Researcher: How does the starting design, a 67-residue minibinder, sit on this amidohydrolase family protein from Nisaea?

Target: MTLAAAIDCHMHIFGSAEAYPFDPERRYAPAPAEAERYWTSLAGTPVCRAVIVQPSVYGTDNSCLLDALASMSGRARGVAVLQPEDLDDAVLAGLHASGVRGLRLNTLSNPTGGRPLEETLVEIDAALAGSGWHIQVFCAPRDFDFLTKQQQNLSGALVLDHFGFLPPDSRESERAALLRLVGEGAWIKLSGTDRLTRGNDAAWFADLANEIAEVASDRILWGSDWPHTPLHTDPLPDPAESVPSRDVDTGGLFHAAKTWFPDAGIARKCFLENPAWLYDFPI

Starting binder: MDLLRRFTAREILRMLKRGRFFSEREAEELFELVRSAESEEFFRDFSGREVRSFKALLNKNLRFLSR

The predicted pose of the binder on its target:
């Protein structure tokens, strides 16, 4: 059975620096990457909806995200970044009406200002209670045991970025901890293979995707991570200088991910049904 | 009300958080319970925050099933 529609659960939009100034604490200045180029990059795939995730370079200024959501006329949903003290019912309702469905914590690129992850997670969960939103974390394998414990106390879903940032050269204990975390309730974005790769490891990612599906088939998601910003390990120029996106075949990433799940039921969950539920897309 | 005989409110909340897709009949039974006088006993160990989260996730499930 051919997959007739798919949802990309993780991509970014960057506008011009004049219209959307970067956070002063940013690590780099990405070149613009807007909706027309995004949809062109996935031409020839069944991807027809997207989730726009607030990138670290904009901090808590979600204006570029919100403008992109408006321009896509219901084909997109959002994951924003805000401080817990800035969340109240009116702010949540406005963001929800704009298509936002979750908040992101990024423990790798933008540390929590020296505050423990535990404290920040508790505060955000309290602020989101009753909203139906999820908390999305960009974390590292060292966080898996902590998150496995903490997710039991969250009022909504927990979503892991990019295979939990587990690379092919990881320890077996880290892989096992990831499988426990997702098996016990966490959702996961099977995304960022271009970011995680050590070379010649396509089979490793396919095997891991299938192990994850065995324990969490109702909670797997795919994402492109377009427009493929610099790797966390790349030497970066002066933050004032514009940095182009990496040259990655985004459609090729989709087709590779499609091959992970020859079972049409699992593929439909990963690319369509699971994200439709999580992000409130009609299907 | 088979769902209510088998699972507590807290167990059902955990299922809702995991993307569990209830049958249309089960979701309708939960929706009717939540609106009924029996909801106070069903949620007796829940905070107001937890009740709101349950209702939000249940509504999410109902919208998904009704498409």
């Amino acid at each position: 059975m051919t997959l007739a529609a798919a949802i990309d659960c993780h991509m970014h939009i960057f506008g011009s620096a004049e219209a959307y100034p970067f956070d002063p604490e940013r690590r780099y200045a990405p070149a613009p990457a807007e909706a027309e180029r995004y949809w062109t990059s996935l031409a020839g795939t069944p991807v027809c909806r997207a989730v726009i995730v607030q990138p670290s370079v904009y901090g808590t200024d979600n204006s570029c995200l919100l403008d992109a959501l408006a321009s896509m006329s219901g084909r997109a949903r959002g994951v924003a970044v805000l401080q817990p003290e800035d969340l109240d019912d009116a702010v949540l309702a406005g963001l929800h009406a704009s298509g936002v469905r979750g908040l992101r914590l990024n423990t790798l690129s933008n540390p929590t200002g020296g505050r423990p992850l535990e404290e920040t997670l508790v505060e955000i969960d309290a602020a989101l209670a009753g909203s139906g939103w999820h908390i999305q974390v960009f974390c590292a394998p060292r966080d898996f045991d902590f998150l496995t414990k903490q997710q039991q106390n969250l009022s909504g879903a927990l979503v892991l970025d990019h295979f939990g940032f587990l690379p092919p050269d990881s320890r077996e204990s880290e892989r096992a901890a990831l499988l426990r975390l997702v098996g016990e309730g966490a959702w996961i974005k099977l995304s960022g293979t271009d970011r995680l790769t050590r070379g010649n490891d396509a089979a490793w990612f396919a095997d891991l995707a299938n192990e994850i599906a065995e324990v969490a088939s109702d909670r797997i998601l795919w994402g492109s991570d377009w427009p493929h910003t610099p790797l966390h390990t790349d030497p970066l120029p002066d933050p004032a200088e514009s940095v182009p996106s990496r040259d990655v075949d985004t459609g090729g990433l989709f087709h590779a991910a499609k091959t992970w799940f020859p079972d049409a039921g699992i593929a439909r969950k990963c690319f369509l049904e699971n994200p439709a539920w999580l992000y409130d897309f009609p299907i | 009300m088979d769902l209510l005989r088998r699972f507590t409110a807290r167990e059902i909340l955990r299922m809702l958080k995991r993307g569990r897709f209830f049958s249309e009949r089960e979701a309708e039974e939960l929706f009717e319970l939540v609106r009924s006088a029996e909801s106070e006993e069903f949620f007796r160990d829940f905070s107001g925050r937890e009740v709101r989260s349950f209702k939000a996730l249940l509504n999410k499930n109902l919208r998904f099933l009704s498409r």

Modeller: The binder's second helix places K17 and R18 against target loops around S155 and R219. Its fifth helix stretches from the target's A126 to I283, with K60 and F64 meeting the target's W277. All structures and binding effects here are computed, not measured.

Researcher: The first round makes R20E, E28R, S53A and N61L. I claim this variant binds better. Do you agree?

Modeller: I agree, it is predicted to bind far better, and becomes the best design so far. The binder's loop residue 20, previously without a steady partner, forms a salt bridge with the target's R219. A53 loses serine's hydrogen bond to the target's G130 backbone but still rests on S155. R28 makes no lasting contact, L61 only grazes the target's W277, and the unchanged L57 now packs against that ring. The charge pairing plausibly helps, though no substitution is isolated.

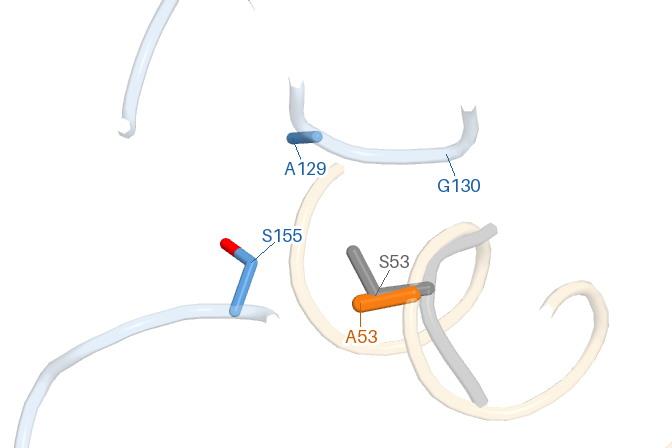
S53A near the target's A129, G130 and S155, with the old side chain gray, the new one orange and target residues blue. Each close-up shows one of several predicted models, with close polar atoms joined by dashes; only those that persist from model to model count as bonds in the text.

Researcher: Do K17I and L57N strengthen the binder's hold?

Modeller: No, predicted binding stays roughly level, so neither is kept. I17 loses lysine's hydrogen bond to the target's L154 backbone, and N57 trades packing on W277 for a bond to the S155 backbone. The binder's R14 gains backbone partners while its R18 loses some, so the changes may cancel.

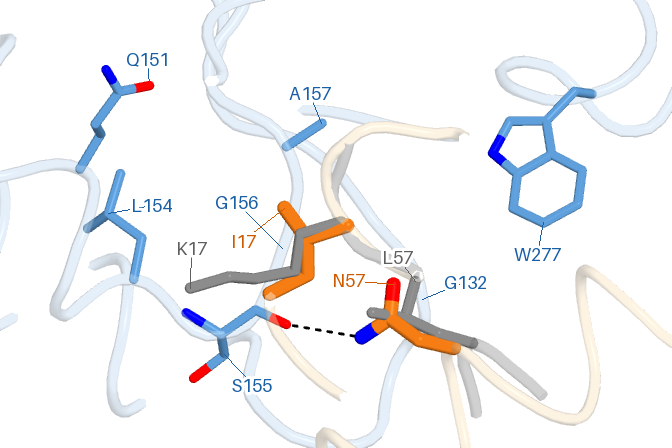
K17I and L57N with the target's L154, S155, G156 and W277.

Researcher: What is the verdict on L13E with R63L?

Modeller: Highly detrimental in the prediction, with no reliable pose. L13 only brushes the target's S155, but R63 pairs with its D280. Leucine cannot form that salt bridge, which may explain part of the loss.

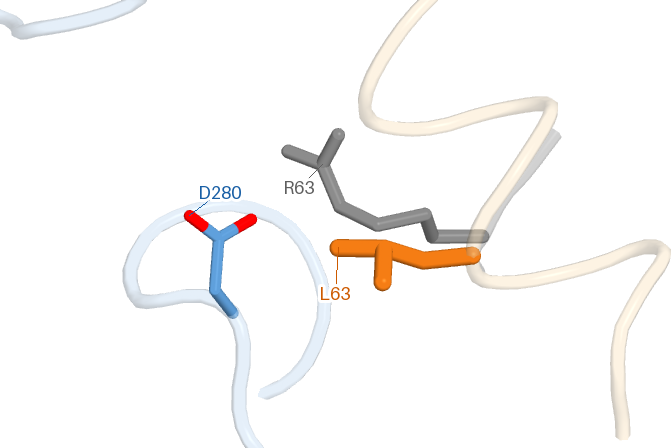
R63L beside the target's D280, overlaid on the earlier pose.

Researcher: Do R49L and L61M weaken or strengthen binding?

Modeller: They weaken predicted binding sharply. Yet L49 adds the target's A126 to arginine's contact with A129, and M61 packs more fully on W277. The binder's R18 loses a hydrogen bond to the target's G183, but the contacts hardly explain so large a drop.

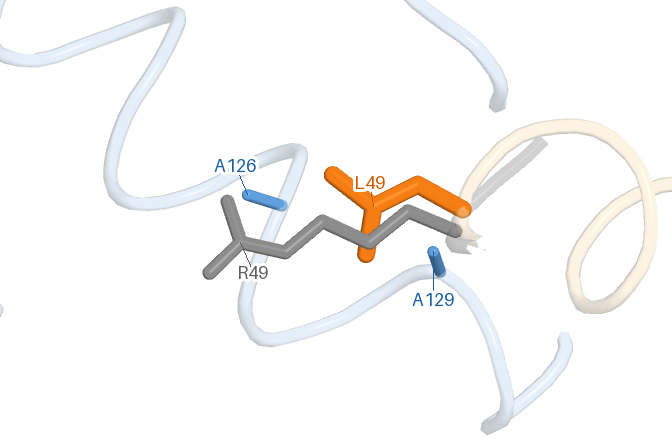
R49L beside the target's A126 and A129.

Researcher: Is binding better after R14K and L57I, or not?

Modeller: It is predicted to be worse. K14 grazes the target's Q152, where arginine had no steady contact, and I57 lies against W277 as leucine did. These similar contacts leave the decline unexplained.

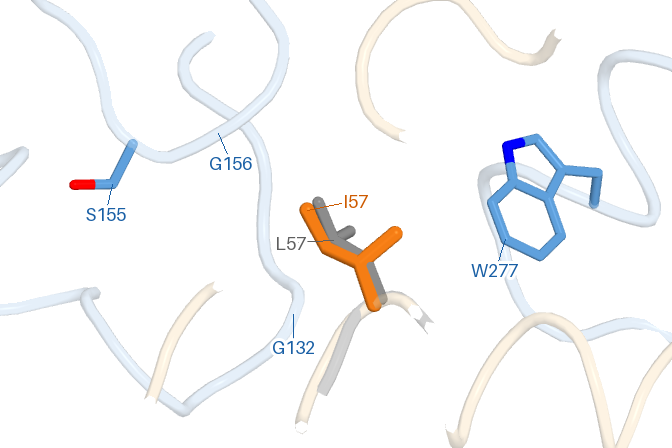
L57I among the target's G132, S155, G156 and W277.

Researcher: Do L16I, R18L, G19M and R52T sacrifice binding strength?

Modeller: Yes, much of the predicted strength goes, and the pose becomes uncertain. Leucine cannot reproduce R18's side-chain hydrogen bonds to the target's G183 and E184 backbone. The other positions make only glancing contacts, though methionine at loop position 19 might crowd the target's W187 and D218.

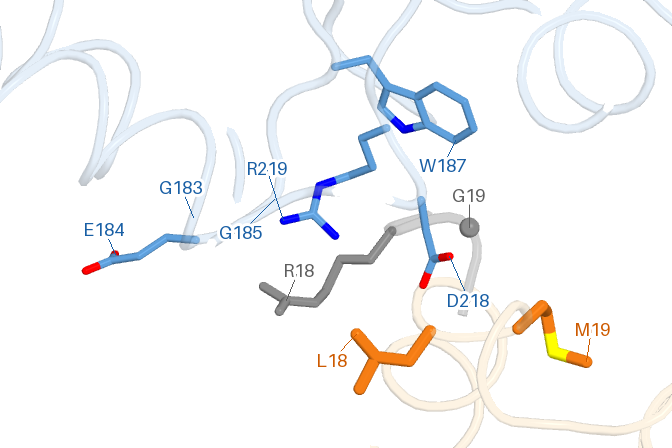
R18L and G19M near the target's G183, E184, W187 and R219, overlaid on the earlier pose.

Researcher: Suppose I claim that R14Y, R18L, A56I and F64Y make a better binder.

Modeller: I disagree: predicted binding is far worse, without a dependable pose. Position 14 has no steady contact to lose, but A56 sits against the target's G130, and F64 against A276, W277 and I283. Extra bulk or a hydroxyl could disturb those fits. R18L also recurs, so the cause is unresolved.

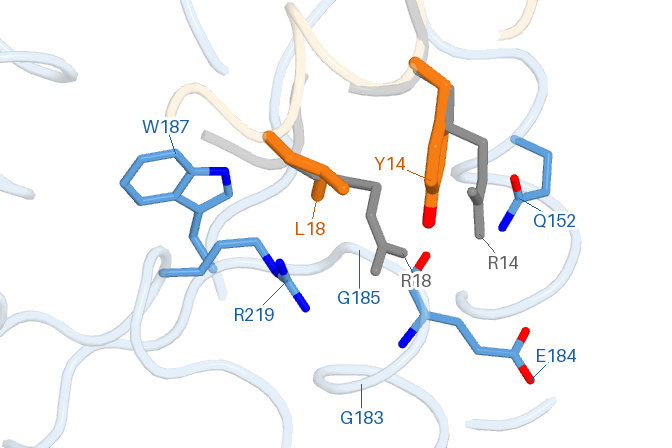
R18L and R14Y near the target's Q152, E184 and R219, overlaid on the earlier pose.

Researcher: Do L13F and R18A strengthen the hold?

Modeller: Yes, predicted binding strengthens, making this the best design so far. F13 skims the target's S155, much as leucine did. A18 gives up the bonds to the target's G183 and E184 but keeps its packing and backbone hydrogen bond with R219, without putting a positive charge beside that arginine. Less repulsion may help. However, the R18L variants also remove the charge, so small size or the accompanying substitutions may matter too.

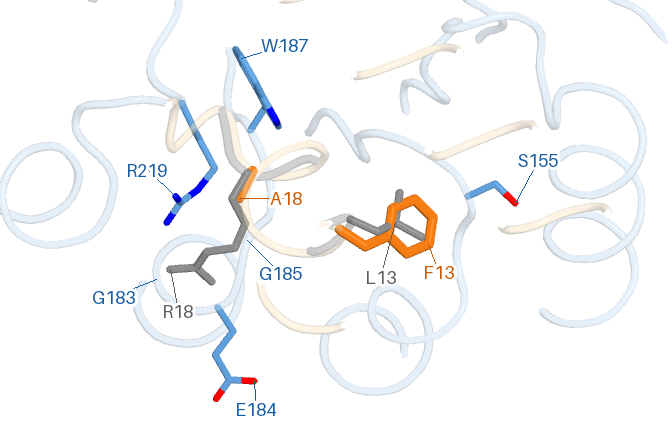
R18A and L13F with the target's S155, G183, E184 and R219.

Researcher: Your verdict on F13Y, A18R, A56F and K60R?

Modeller: Strongly detrimental, as modelled, and the placement is unreliable. K60 hydrogen-bonds to the target's W277 and L278 backbone and pairs with D280, an arrangement arginine may not match. The variant also restores the charge beside the target's R219, enlarges A56 and adds a hydroxyl to the lightly engaged F13.

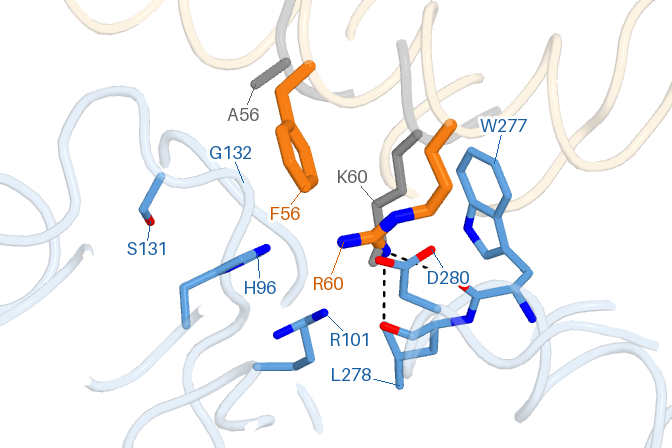
K60R and A56F with the target's G132, W277, L278 and D280.

Researcher: Do F31R and A37G weaken or strengthen binding?

Modeller: Neither; predicted binding holds steady, and they are not kept. These positions, in the binder's third and fourth helices, have no lasting target contact before or after.

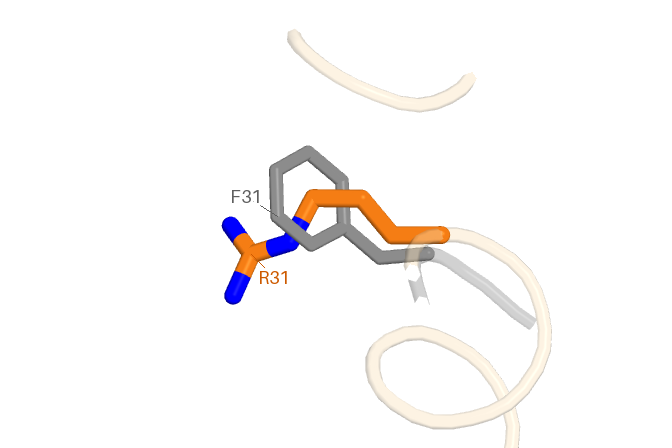
F31R, with no target residue close enough to draw.

Researcher: Is binding better after K17S, A18D, A53Q and F64Y?

Modeller: No, it is predicted to be far worse, with no trustworthy pose. Serine is probably too short for K17's bond to the target's L154, glutamine may crowd S155, and F64's hydrophobic contact gains a polar group. Any benefit from an acid near the target's R219 is not apparent in this combination.

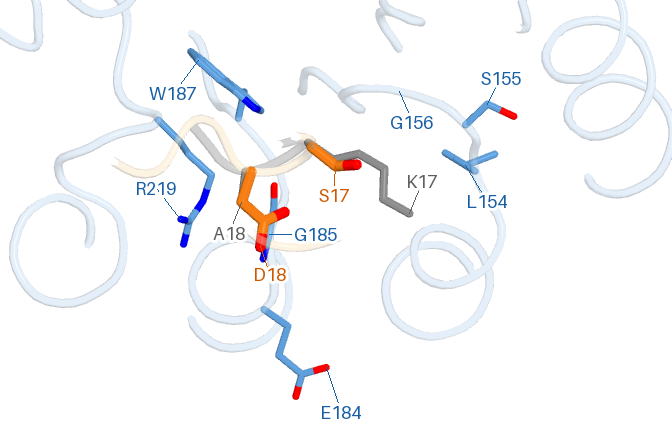
K17S and A18D near the target's L154, S155, W187 and R219, overlaid on the earlier pose.

Researcher: Do F13I, L16I, K60N and F64L sacrifice strength?

Modeller: Yes, the predicted loss is large and the pose doubtful. Positions 13 and 16 touch the target only lightly. I would sooner suspect N60, which lacks the charge to pair with the target's D280, or L64, which offers W277 less surface.

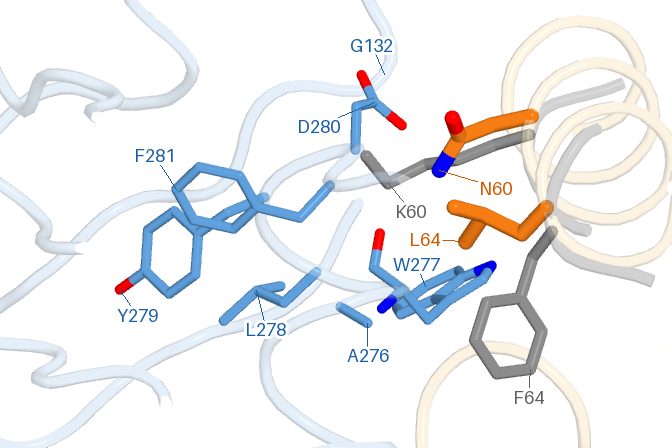
K60N and F64L near the target's A276, W277, L278 and D280, overlaid on the earlier pose.

Researcher: My claim is that L16F, G19L, A53V and F64Y improve binding. Agree?

Modeller: I disagree; the prediction is far worse and gives no clear placement. Every substitution adds bulk, at positions facing the target's W277, W187 or S155, so crowding is plausible. F64Y keeps appearing in poorly ranked variants, but never alone.

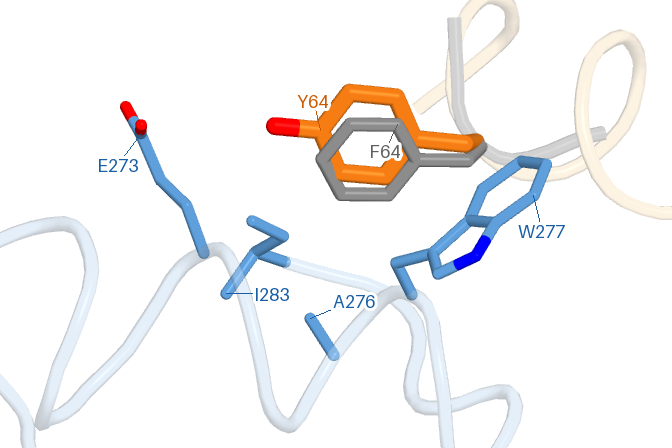
F64Y with the target's E273, A276, W277 and I283.

Researcher: Do A18E, R49E, R52V and R63I strengthen the hold?

Modeller: No, predicted binding gets much weaker and the pose is unresolved. A18 rests on the target's R219, R49 on A126 and A129, and R52 just reaches G130. The clearest chemical cost is at 63, where isoleucine cannot form the salt bridge to the target's D280, though the others may contribute.

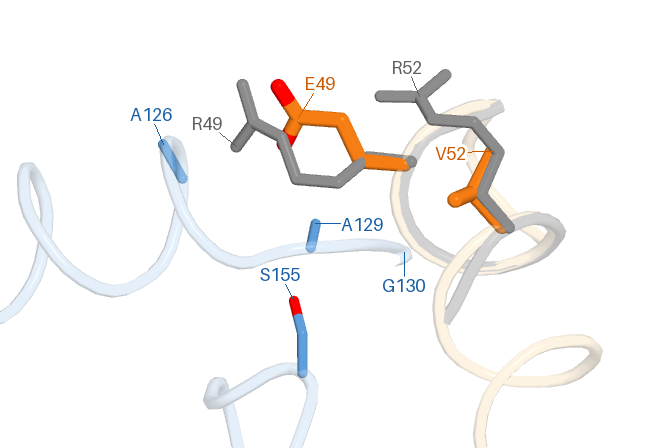
R49E and R52V near the target's A126, A129 and G130, overlaid on the earlier pose.

Researcher: And the verdict on A56N with K60F?

Modeller: Very detrimental by prediction, with no convincing pose. Phenylalanine can supply neither lysine's hydrogen bonds nor its charge at the target's W277, L278 and D280. Asparagine may also be too large against the target's G130.

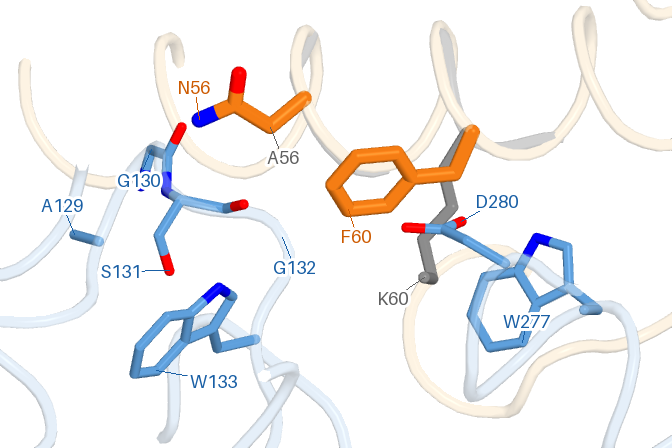
K60F and A56N near the target's G130, W277 and D280, overlaid on the earlier pose.

Researcher: Do L33F and R35K weaken or strengthen binding?

Modeller: Neither; computed binding is about equal, so they are left out. Both lie in the binder's third helix and make no steady target contact in either form.

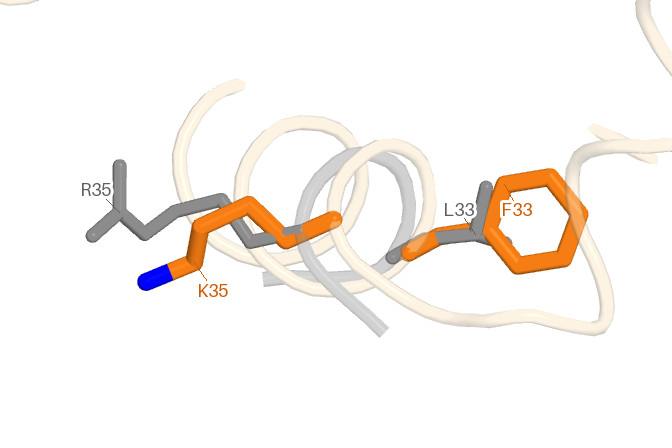
L33F and R35K, with no target residue near enough to show.

Researcher: Which design is best overall?

Modeller: The one carrying L13F, R18A, R20E, E28R, S53A and N61L. It has a confidently modelled interface and is predicted to bind far better than the start.

Final binder: MDLLRRFTAREIFRMLKAGEFFSEREARELFELVRSAESEEFFRDFSGREVRAFKALLNKLLRFLSR

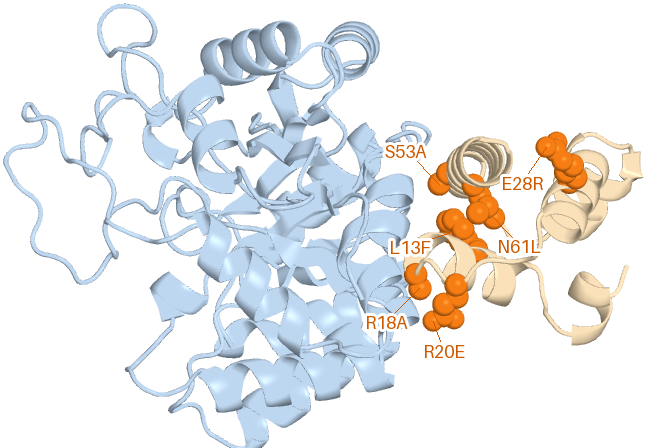
The final complex, with the target pale blue, the binder pale orange and side chains that differ from the start as orange spheres.

Researcher: What does this target want from a binder?

Modeller: Substitutions come in groups, so each preference is an inference. Beside the target's R219, the predictions favor an acidic E20 and a small A18. They favor K60 and R63 facing the target's D280, with the lysine also bonding to nearby backbone. Around the target's W277 they favor hydrophobic F21, L57 and F64, while compact A53 and A56 suit the target's S155 and G130. The binder's K17 and R49 hold the S155 loop and the A126 region, although isoleucine at 17 is tolerated alongside L57N.

Avoid removing the positive charges at 60 and 63, replacing K60 or F64 even conservatively, or enlarging 19, 53 and 56: every variant doing so has far worse predicted binding.